Mutating an antibody against a plasmid stabilization protein

The target was a plasmid stabilization protein from Candidatus Yanofskybacteria, or possibly one domain of it. Its site spanned strands, helices and loops, mixing hydrophobic patches with charged side chains.

Target sequence: MNWSVIITEKAKKSLRRIPRSDYNIISNIIDKLKLNPFLSSVQKLKADTDTWRLRTGNYRIFLKLFPNEKVVFVLNVKRRTATTY

Starting antibody Fv: VH: QVQLVQSGAEVKKPGASVKVSCRASGYTSTNYFVSWVRQAPGQGLEWMGWIFVARGVKDYSQKLQGRVTMTTDTSTNTVYMELRTLQSDDTAVYYCARGRIIVGSIYYDNGMDVWGQGTTVTVSS VL: DVVMTQSPLSLPVTLGQPASISCRSSQSLVDFDGTEYLNWFQQGPGQSPRRLIYKVSNRSSGVPDRFSGSGSGTDFTLKISRVEAEDVGVYYCMQSSFGPPTFGGGTKVEIK

Co-folded model of the target and the binder:
């Protein structure tokens, strides 16, 4: 394992609202981030920021990546509604 | 040895702001985070927030959101906590405490392993 | 927020005797990684808190082996096998499994 993944208090609160059936999907993605946070599903939100978004199923996971420190912050986890996204 | 040295005691009036500093010595890395914890007279401990020193990523307690700002100066390995719109119930000793980042950890596992000496803030009319 | 309840609030002890402090959480502290982030701190009179135990049962560096932590789920215990004079002060449990981190109300340990 090369990277530290730090889950903020806001993100932990959001993760606890997720249906239990989806919890393993999110947990597996977090485990993959420990190995390599530059997954193919990860997009930089703005070119001049360190903020990224990861898409997985109905979820969007917002990250900050700091390669020099080998640290990933999970800032928030949001679920998209079926009617709008 | 790692030490956290805080700025001195402050006396403030209601409505004012206070800015407390916390400087790490004996450790040159900024790859750690600092939590702020306060303790009202005769009371227990209350977590206020944390900041990642190297990059300034922060998370505040919901109770204090909007009144607290934490910043860093990495050139001096110093963290600042500013609390605005002070009220009498903000009278407390304010501590900074270090948390280390463990490579490969989902969460920090040594939270608050080193504490500053505390800064007394008194808010009185 | 997770409420941490400590008992007793005050614990008068005799030198050389064992002491036990209870901490209960309002919900299980098992985090999504299977770890329980339960910590114990000691605050001597007029002093800053000092961490004793992290992750339920791990002693911090420099903490004497007379201190031990145990428990799981919602029930946690700090034990001092033989109380010494320097063990006076207020003991706090703290959880950081769920945001925000929250402390117990404290247990004041005094020598009788």
């Amino acid at each position: 394992m090369n990277w530290s993944v730090i889950i903020t208090e806001k993100a932990k609160k959001s993760l606890r609202r997720i249906p239990r059936s989806d919890y393993n999907i999110i947990s597996n993605i977090i485990d993959k981030l420990k190995l390599n946070p530059f997954l193919s599903s990860v997009q930089k939100l703005k070119a001049d920021t360190d903020t990224w978004r990861l898409r997985t199923g109905n979820y969007r996971i917002f990250l900050k990546l700091f390669p020099n420190e080998k640290v990933v912050f999970v800032l928030n986890v949001k679920r998209r509604t079926a009617t709008t996204y | 040895q790692v030490q956290l040295v805080q700025s001195g005691a402050e006396v403030k009036k209601p409505g004012a702001s206070v800015k407390v500093s916390c400087r790490a010595s004996g450790y040159t890395s900024t790859n750690y985070f600092v939590s702020w914890v306060r303790q009202a007279p005769g009371q227990g401990l209350e977590w206020m927030g944390w900041i990642f020193v190297a990059r300034g990523v922060k998370d505040y307690s919901q109770k204090l959101q909007g009144r607290v700002t934490m910043t860093t100066d990495t050139s001096t390995n110093t963290v600042y906590m500013e609390l605005r719109t002070l009220q009498s119930d903000d009278t407390a000793v304010y501590y900074c405490a270090r948390g280390r980042i463990i490579v490969g950890s989902i969460y920090y596992d040594n939270g608050m392993d080193v504490w500053g000496q505390g800064t007394t803030v008194t808010v009185s009319s | 927020d997770v409420v941490m309840t400590q008992s007793p609030l005050s614990l008068p002890v005799t030198l050389g005797q064992p002491a036990s402090i209870s901490c209960r959480s309002s919900q299980s502290l098992v985090d999504f990684d299977g770890t329980e982030y339960l910590n114990w701190f000691q605050q001597g009179p007029g002093q800053s808190p000092r961490r004793l135990i992290y992750k339920v049962s791990n002693r911090s560096s420099g903490v004497p082996d007379r201190f031990s932590g145990s428990g799981s789920g919602t029930d946690f215990t700090l034990k001092i096998s033989r109380v010494e004079a320097e063990d006076v002060g207020v003991y706090y449990c703290m959880q950081s499994s769920f945001g925000p981190p929250t402390f117990g109300g404290g247990t004041k340990v005094e020598i009788k």

Residues are numbered sequentially along each chain, not by an antibody scheme. All structures and outcomes were computed predictions, untested by experiment. Each variant was built on the best design so far, the incumbent, and replaced it only if predicted to bind better.

With valine in place of heavy-chain Ile106, predicted affinity held about steady. This CDR-H3 isoleucine had rested against target Lys34, whereas the shorter valine found no lasting contact, suggesting that the packing contributed little. The starting design remained the incumbent.

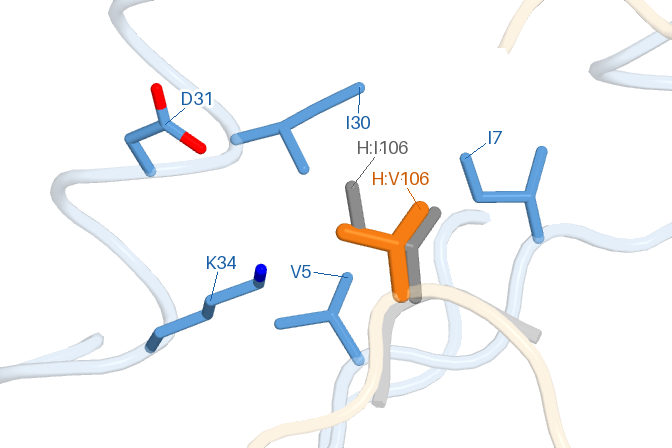
Valine (orange) in place of heavy-chain Ile106 (gray), with target residues including Ile30 and Lys34 in blue. These views use one predicted model apiece and draw its polar contacts as dashes; the text goes by what most predictions agree on, which may be fewer bonds.

The variant with arginine in place of heavy-chain Asp59 was compared with the incumbent, and its predicted binding was judged worse. In CDR-H2, the aspartate had packed against target Glu9 and hydrogen-bonded to its backbone despite their like charges. Arginine offered a complementary charge, yet the complex could not be modelled reliably. Perhaps a short hydrogen-bond acceptor mattered more than charge.

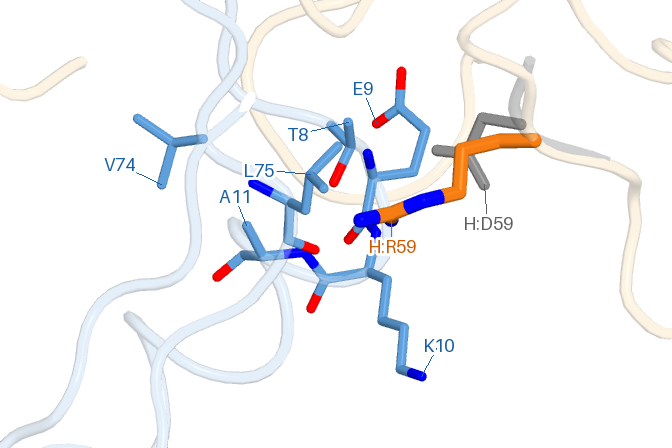
Arginine in place of heavy-chain Asp59, laid onto the earlier pose beside target Thr8, Glu9 and Lys10.

Modelling alanine in place of heavy-chain Gly104 gave essentially unaltered binding. Glycine's backbone hydrogen bond from CDR-H3 to target Ser4 gave way to faint contacts with target Asn2, Trp3 and Lys34. A methyl group seemed tolerable, but it was not kept.

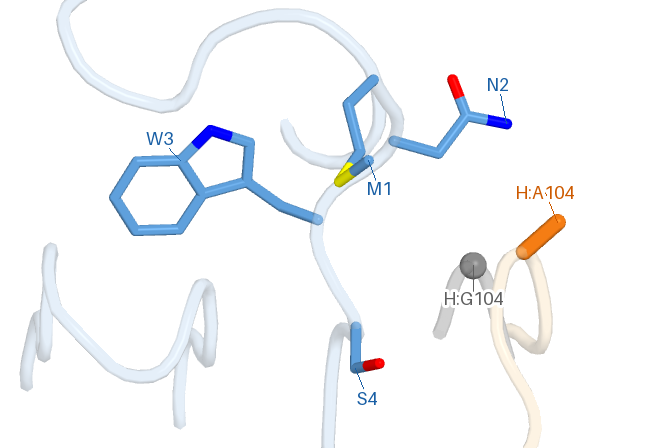
Alanine in place of heavy-chain Gly104, with target Asn2, Trp3 and Ser4.

Under three heavy-chain mutations, glutamate in place of Ser105, valine in place of Ile106 and phenylalanine in place of Tyr108, predicted affinity went up. The new CDR-H3 residues only grazed the target, and light-chain Asp31 lost its salt bridge to target Lys12. However, heavy-chain Trp47 and Trp50 now packed against target Glu9, with Trp50 also donating a hydrogen bond. The gain may have come from this resettling, though no single mutation could be credited. All three entered the new incumbent.

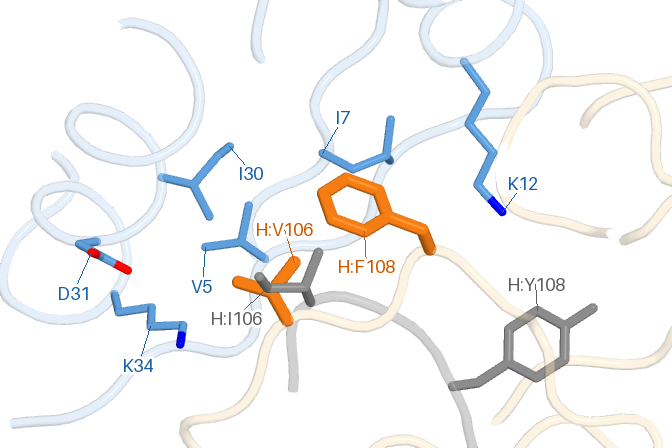
Valine and phenylalanine in place of heavy-chain Ile106 and Tyr108, with target Ile7, Lys12, Ile30 and Lys34.

A variant combined leucine in place of heavy-chain Phe33, valine in place of light-chain Phe32 and aspartate in place of light-chain Ser97. Its predicted binding was judged worse. Light-chain Phe32, in CDR-L1, had covered target Ile7, Leu15, Tyr23, Ile26, Ser27 and Ile30, but valine reached only Leu15 and Tyr23. The CDR-H1 leucine kept target Ile6 and lost Phe73, while the aspartate, like serine, merely brushed target Lys12. Reduced hydrophobic packing was the likely cost.

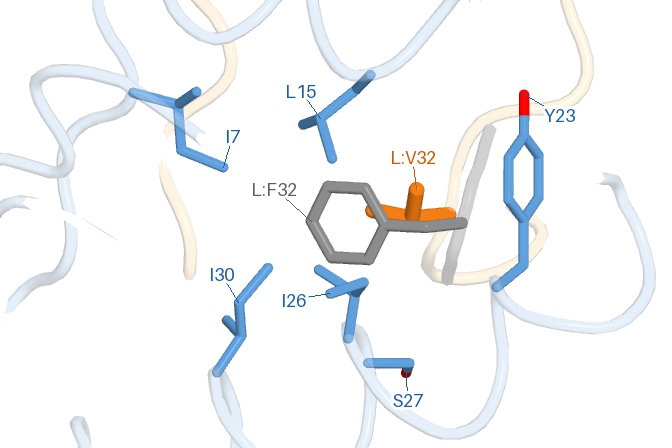
Valine in place of light-chain Phe32, with target Leu15, Tyr23, Ile26 and Ile30.

Modelling leucine in place of heavy-chain Gly104 with histidine in place of light-chain Phe98 gave impaired binding. In CDR-L3, histidine lay against target Arg16 as phenylalanine had. Leucine lost glycine's backbone bond to target Ser4 and found no stable partner, while the heavy-chain tryptophans lost contacts with target Thr8 and Glu9. Its bulk may have disturbed CDR-H3, although this pair alone could not show that.

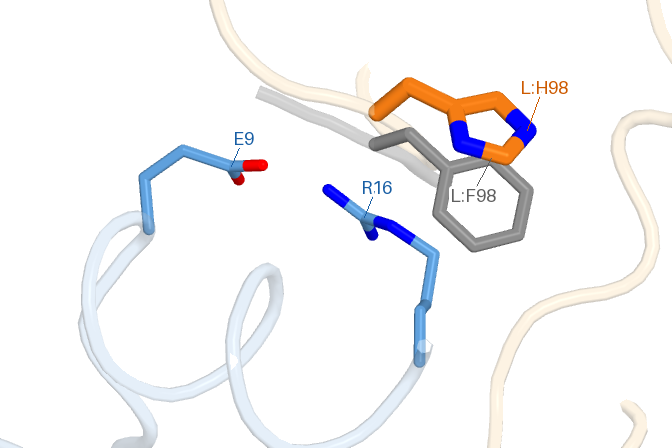
Histidine in place of light-chain Phe98, with the old binder laid onto the new pose near target Glu9 and Arg16.

With glutamate in place of light-chain Ser97 and tyrosine in place of light-chain Gly99, predicted affinity fell sharply. Both original CDR-L3 residues had skimmed the target helix around Lys12. No dependable pose emerged, so crowding by the larger side chains was only a possible explanation.

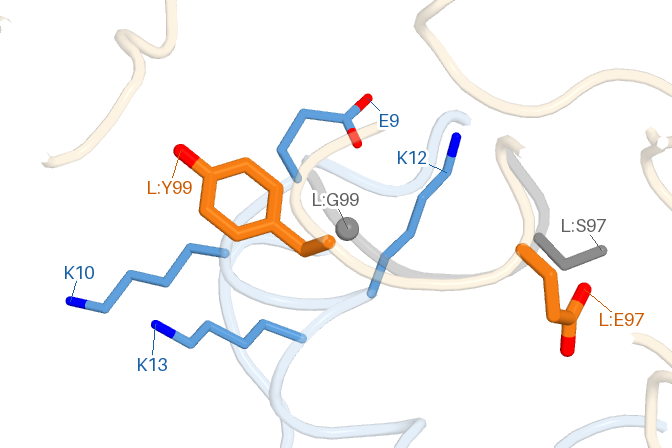
Glutamate and tyrosine in place of light-chain Ser97 and Gly99, laid onto the earlier pose near target Glu9, Lys12 and Lys13.

The variant with phenylalanine in place of heavy-chain Arg55 and arginine in place of heavy-chain Tyr107 was judged far worse in predicted binding. Phenylalanine preserved CDR-H2 packing against target Phe66 and Glu69 but could not form the salt bridge to Glu69. The new CDR-H3 arginine made backbone hydrogen bonds with target Val5 and Ile7. Losing the bridge plausibly outweighed those gains, though removing the tyrosine ring could also have hurt.

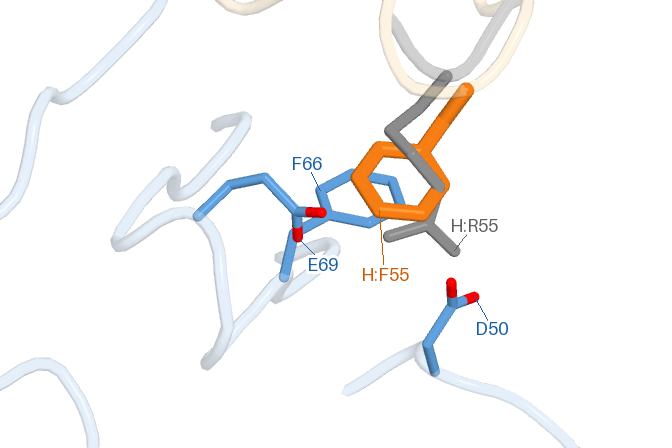
Phenylalanine in place of heavy-chain Arg55, with target Asp50, Phe66 and Glu69.

Model output for serine in place of light-chain Phe32 showed impaired binding. Serine touched and hydrogen-bonded to target Tyr23 but left the rest of that largely hydrophobic patch. As with valine earlier, a small side chain apparently could not match the ring's coverage, even with added hydrogen bonds.

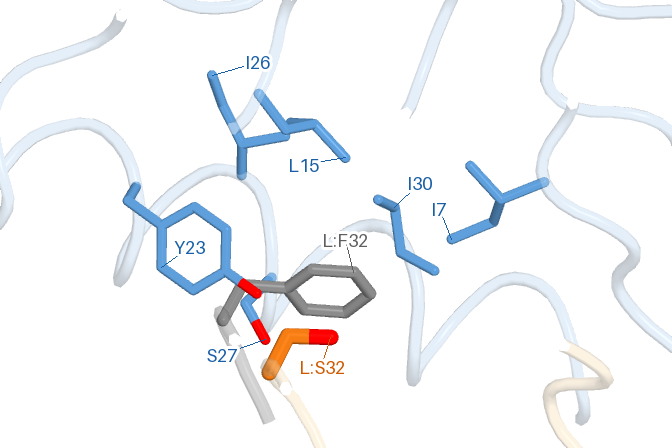
Serine in place of light-chain Phe32, with target Ile7, Leu15, Tyr23 and Ile30.

With proline in place of heavy-chain Phe52 and threonine in place of light-chain Gly99, predicted affinity dropped steeply. The CDR-H2 phenylalanine had leaned on target Phe73, and the glycine had lightly touched target Glu9, Lys12, Lys13 and Arg16. The variant could not be placed with confidence. Ring loss, proline's rigid backbone or threonine's branching could each have contributed.

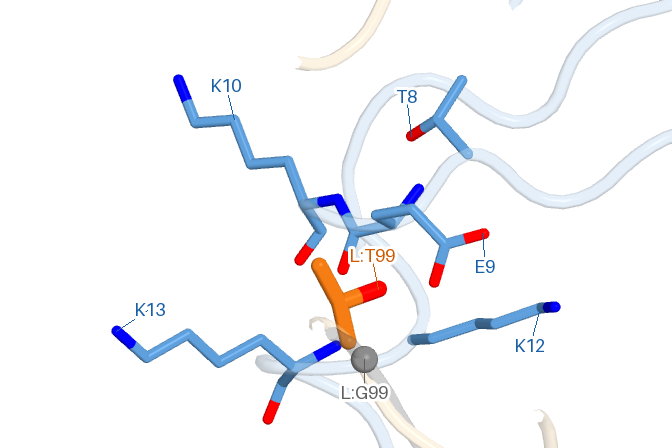
Threonine in place of light-chain Gly99, laid onto the earlier pose near target Glu9, Lys12 and Lys13.

The variant with tyrosine in place of heavy-chain Asn31 was set against the incumbent, and its predicted binding was judged far worse. Either residue packed against target Glu69 from CDR-H1, but only asparagine hydrogen-bonded to its backbone. A compact amide may suit this loop better than a large ring, although the contacts hardly explained so large a loss.

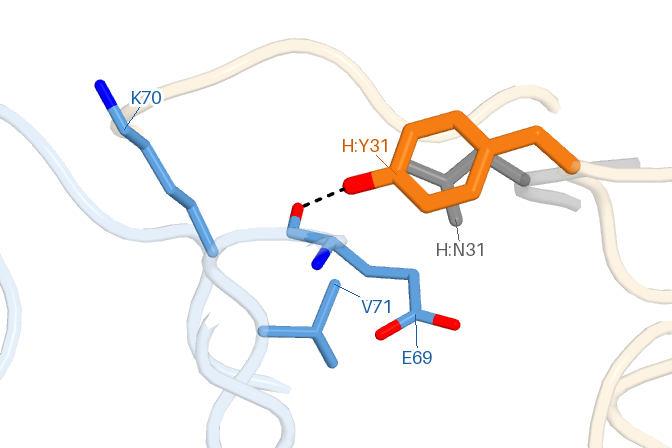
Tyrosine in place of heavy-chain Asn31, with target Glu69, Lys70 and Val71.

Modelling glutamine in place of heavy-chain Phe52 gave severely impaired binding. There was no reliable structure to inspect, but a flexible polar side chain was probably a poor substitute for the ring against target Phe73. This agreed with the proline variant, now without a second mutation.

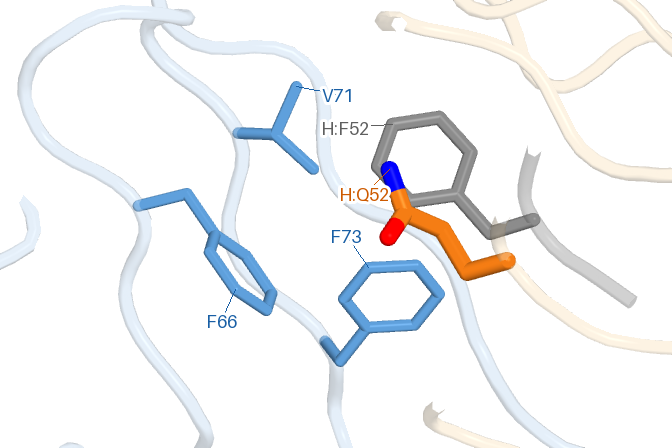
Glutamine in place of heavy-chain Phe52, with target Phe66, Val71 and Phe73.

With asparagine in place of heavy-chain Phe108 and tyrosine in place of light-chain Phe98, predicted affinity stayed about level. The heavy-chain position had only glancing contact before and after, and tyrosine kept a ring against target Arg16. Packing gained at target Phe66 and Val71 may have offset losses at Thr8 and Glu9. Neither mutation was kept.

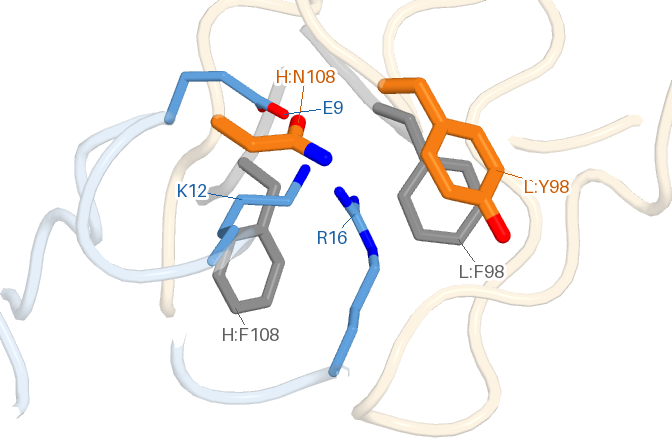
Tyrosine in place of light-chain Phe98 and asparagine in place of heavy-chain Phe108, with the old binder laid onto the new pose near target Glu9, Lys12 and Arg16.

The variant with only histidine in place of light-chain Phe98 was judged better in predicted binding and became the incumbent. Histidine still lay against target Arg16, while heavy-chain Phe52 and Ile101 gained packing with target Val71. The smaller, more polar ring may have let the antibody settle differently, though contacts were also lost. Its earlier setback now pointed to the accompanying leucine at heavy-chain position 104.

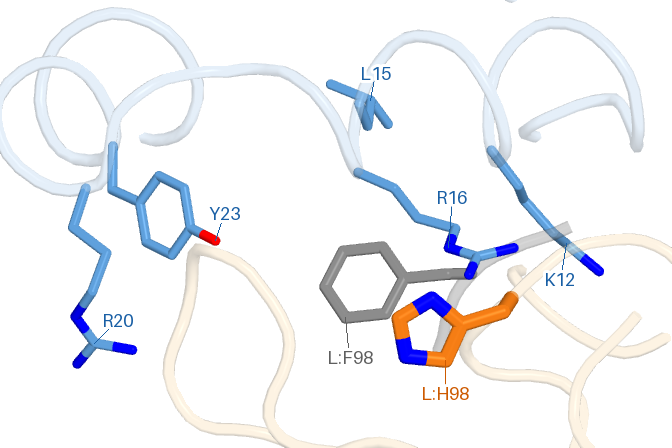
Histidine in place of light-chain Phe98, with target Lys12, Leu15, Arg16 and Tyr23.

Modelling tyrosine in place of heavy-chain Phe52 with valine in place of light-chain Asp31 gave improved binding, and both were kept. Tyrosine preserved aromatic packing against target Val71 and Phe73 while leaving Glu69. The CDR-L1 aspartate had by then only brushed target Tyr23, and valine made no persistent contact. Heavy-chain Asn31 also lost its hydrogen bond, so the contacts did not explain the gain or single out either mutation.

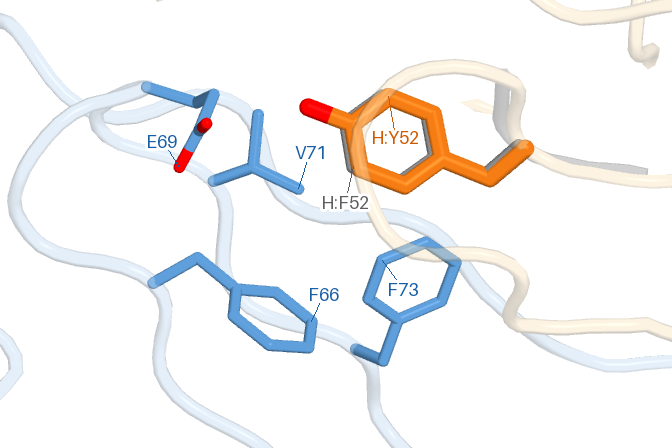
Tyrosine in place of heavy-chain Phe52, with target Phe66, Glu69, Val71 and Phe73.

This incumbent was the best design overall, with a confidently modelled interface and far better predicted binding than the start. Its new residues were heavy-chain Tyr52, Glu105, Val106 and Phe108, and light-chain Val31 and His98.

Final design: VH: QVQLVQSGAEVKKPGASVKVSCRASGYTSTNYFVSWVRQAPGQGLEWMGWIYVARGVKDYSQKLQGRVTMTTDTSTNTVYMELRTLQSDDTAVYYCARGRIIVGEVYFDNGMDVWGQGTTVTVSS VL: DVVMTQSPLSLPVTLGQPASISCRSSQSLVVFDGTEYLNWFQQGPGQSPRRLIYKVSNRSSGVPDRFSGSGSGTDFTLKISRVEAEDVGVYYCMQSSHGPPTFGGGTKVEIK

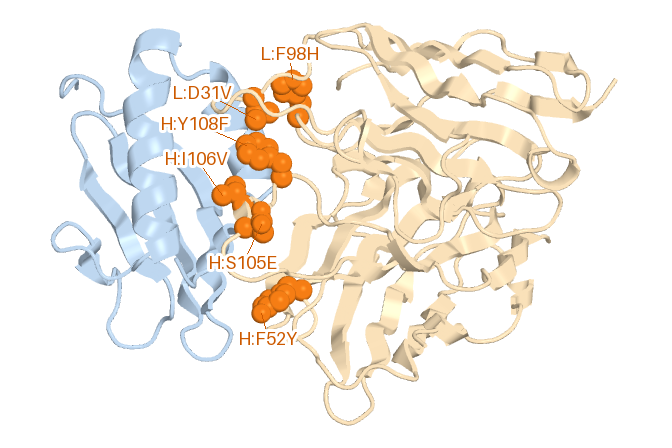
The whole final complex, with the target pale blue, the binder pale orange and side chains that differ from the start as orange spheres.

The predictions favored aromatic rings on the target's hydrophobic patches: heavy-chain Phe33, Trp50 and Tyr52 around target Phe73, and light-chain Phe32 among target Leu15, Tyr23, Ile26 and Ile30. In the final model, the CDR-H3 backbone hydrogen-bonded along the target strand from Ser4 to Ile7, while hydrophobic heavy-chain Val106 and Phe108 packed against target Ile7 and the neighboring helices.

At the charged residues, the predictions favored compact, polar heavy-chain Asn31 and positive Arg55 beside target Glu69, short heavy-chain Asp59 and the tryptophans around target Glu9, and light-chain His98 against target Arg16. They disfavored removing the ring at heavy-chain position 52 or light-chain position 32, and putting tyrosine at heavy-chain position 31 or arginine at 59. On the weaker evidence of combined mutations, they also favored keeping heavy-chain position 104 and light-chain position 99 small, and preserving the salt bridge to target Glu69.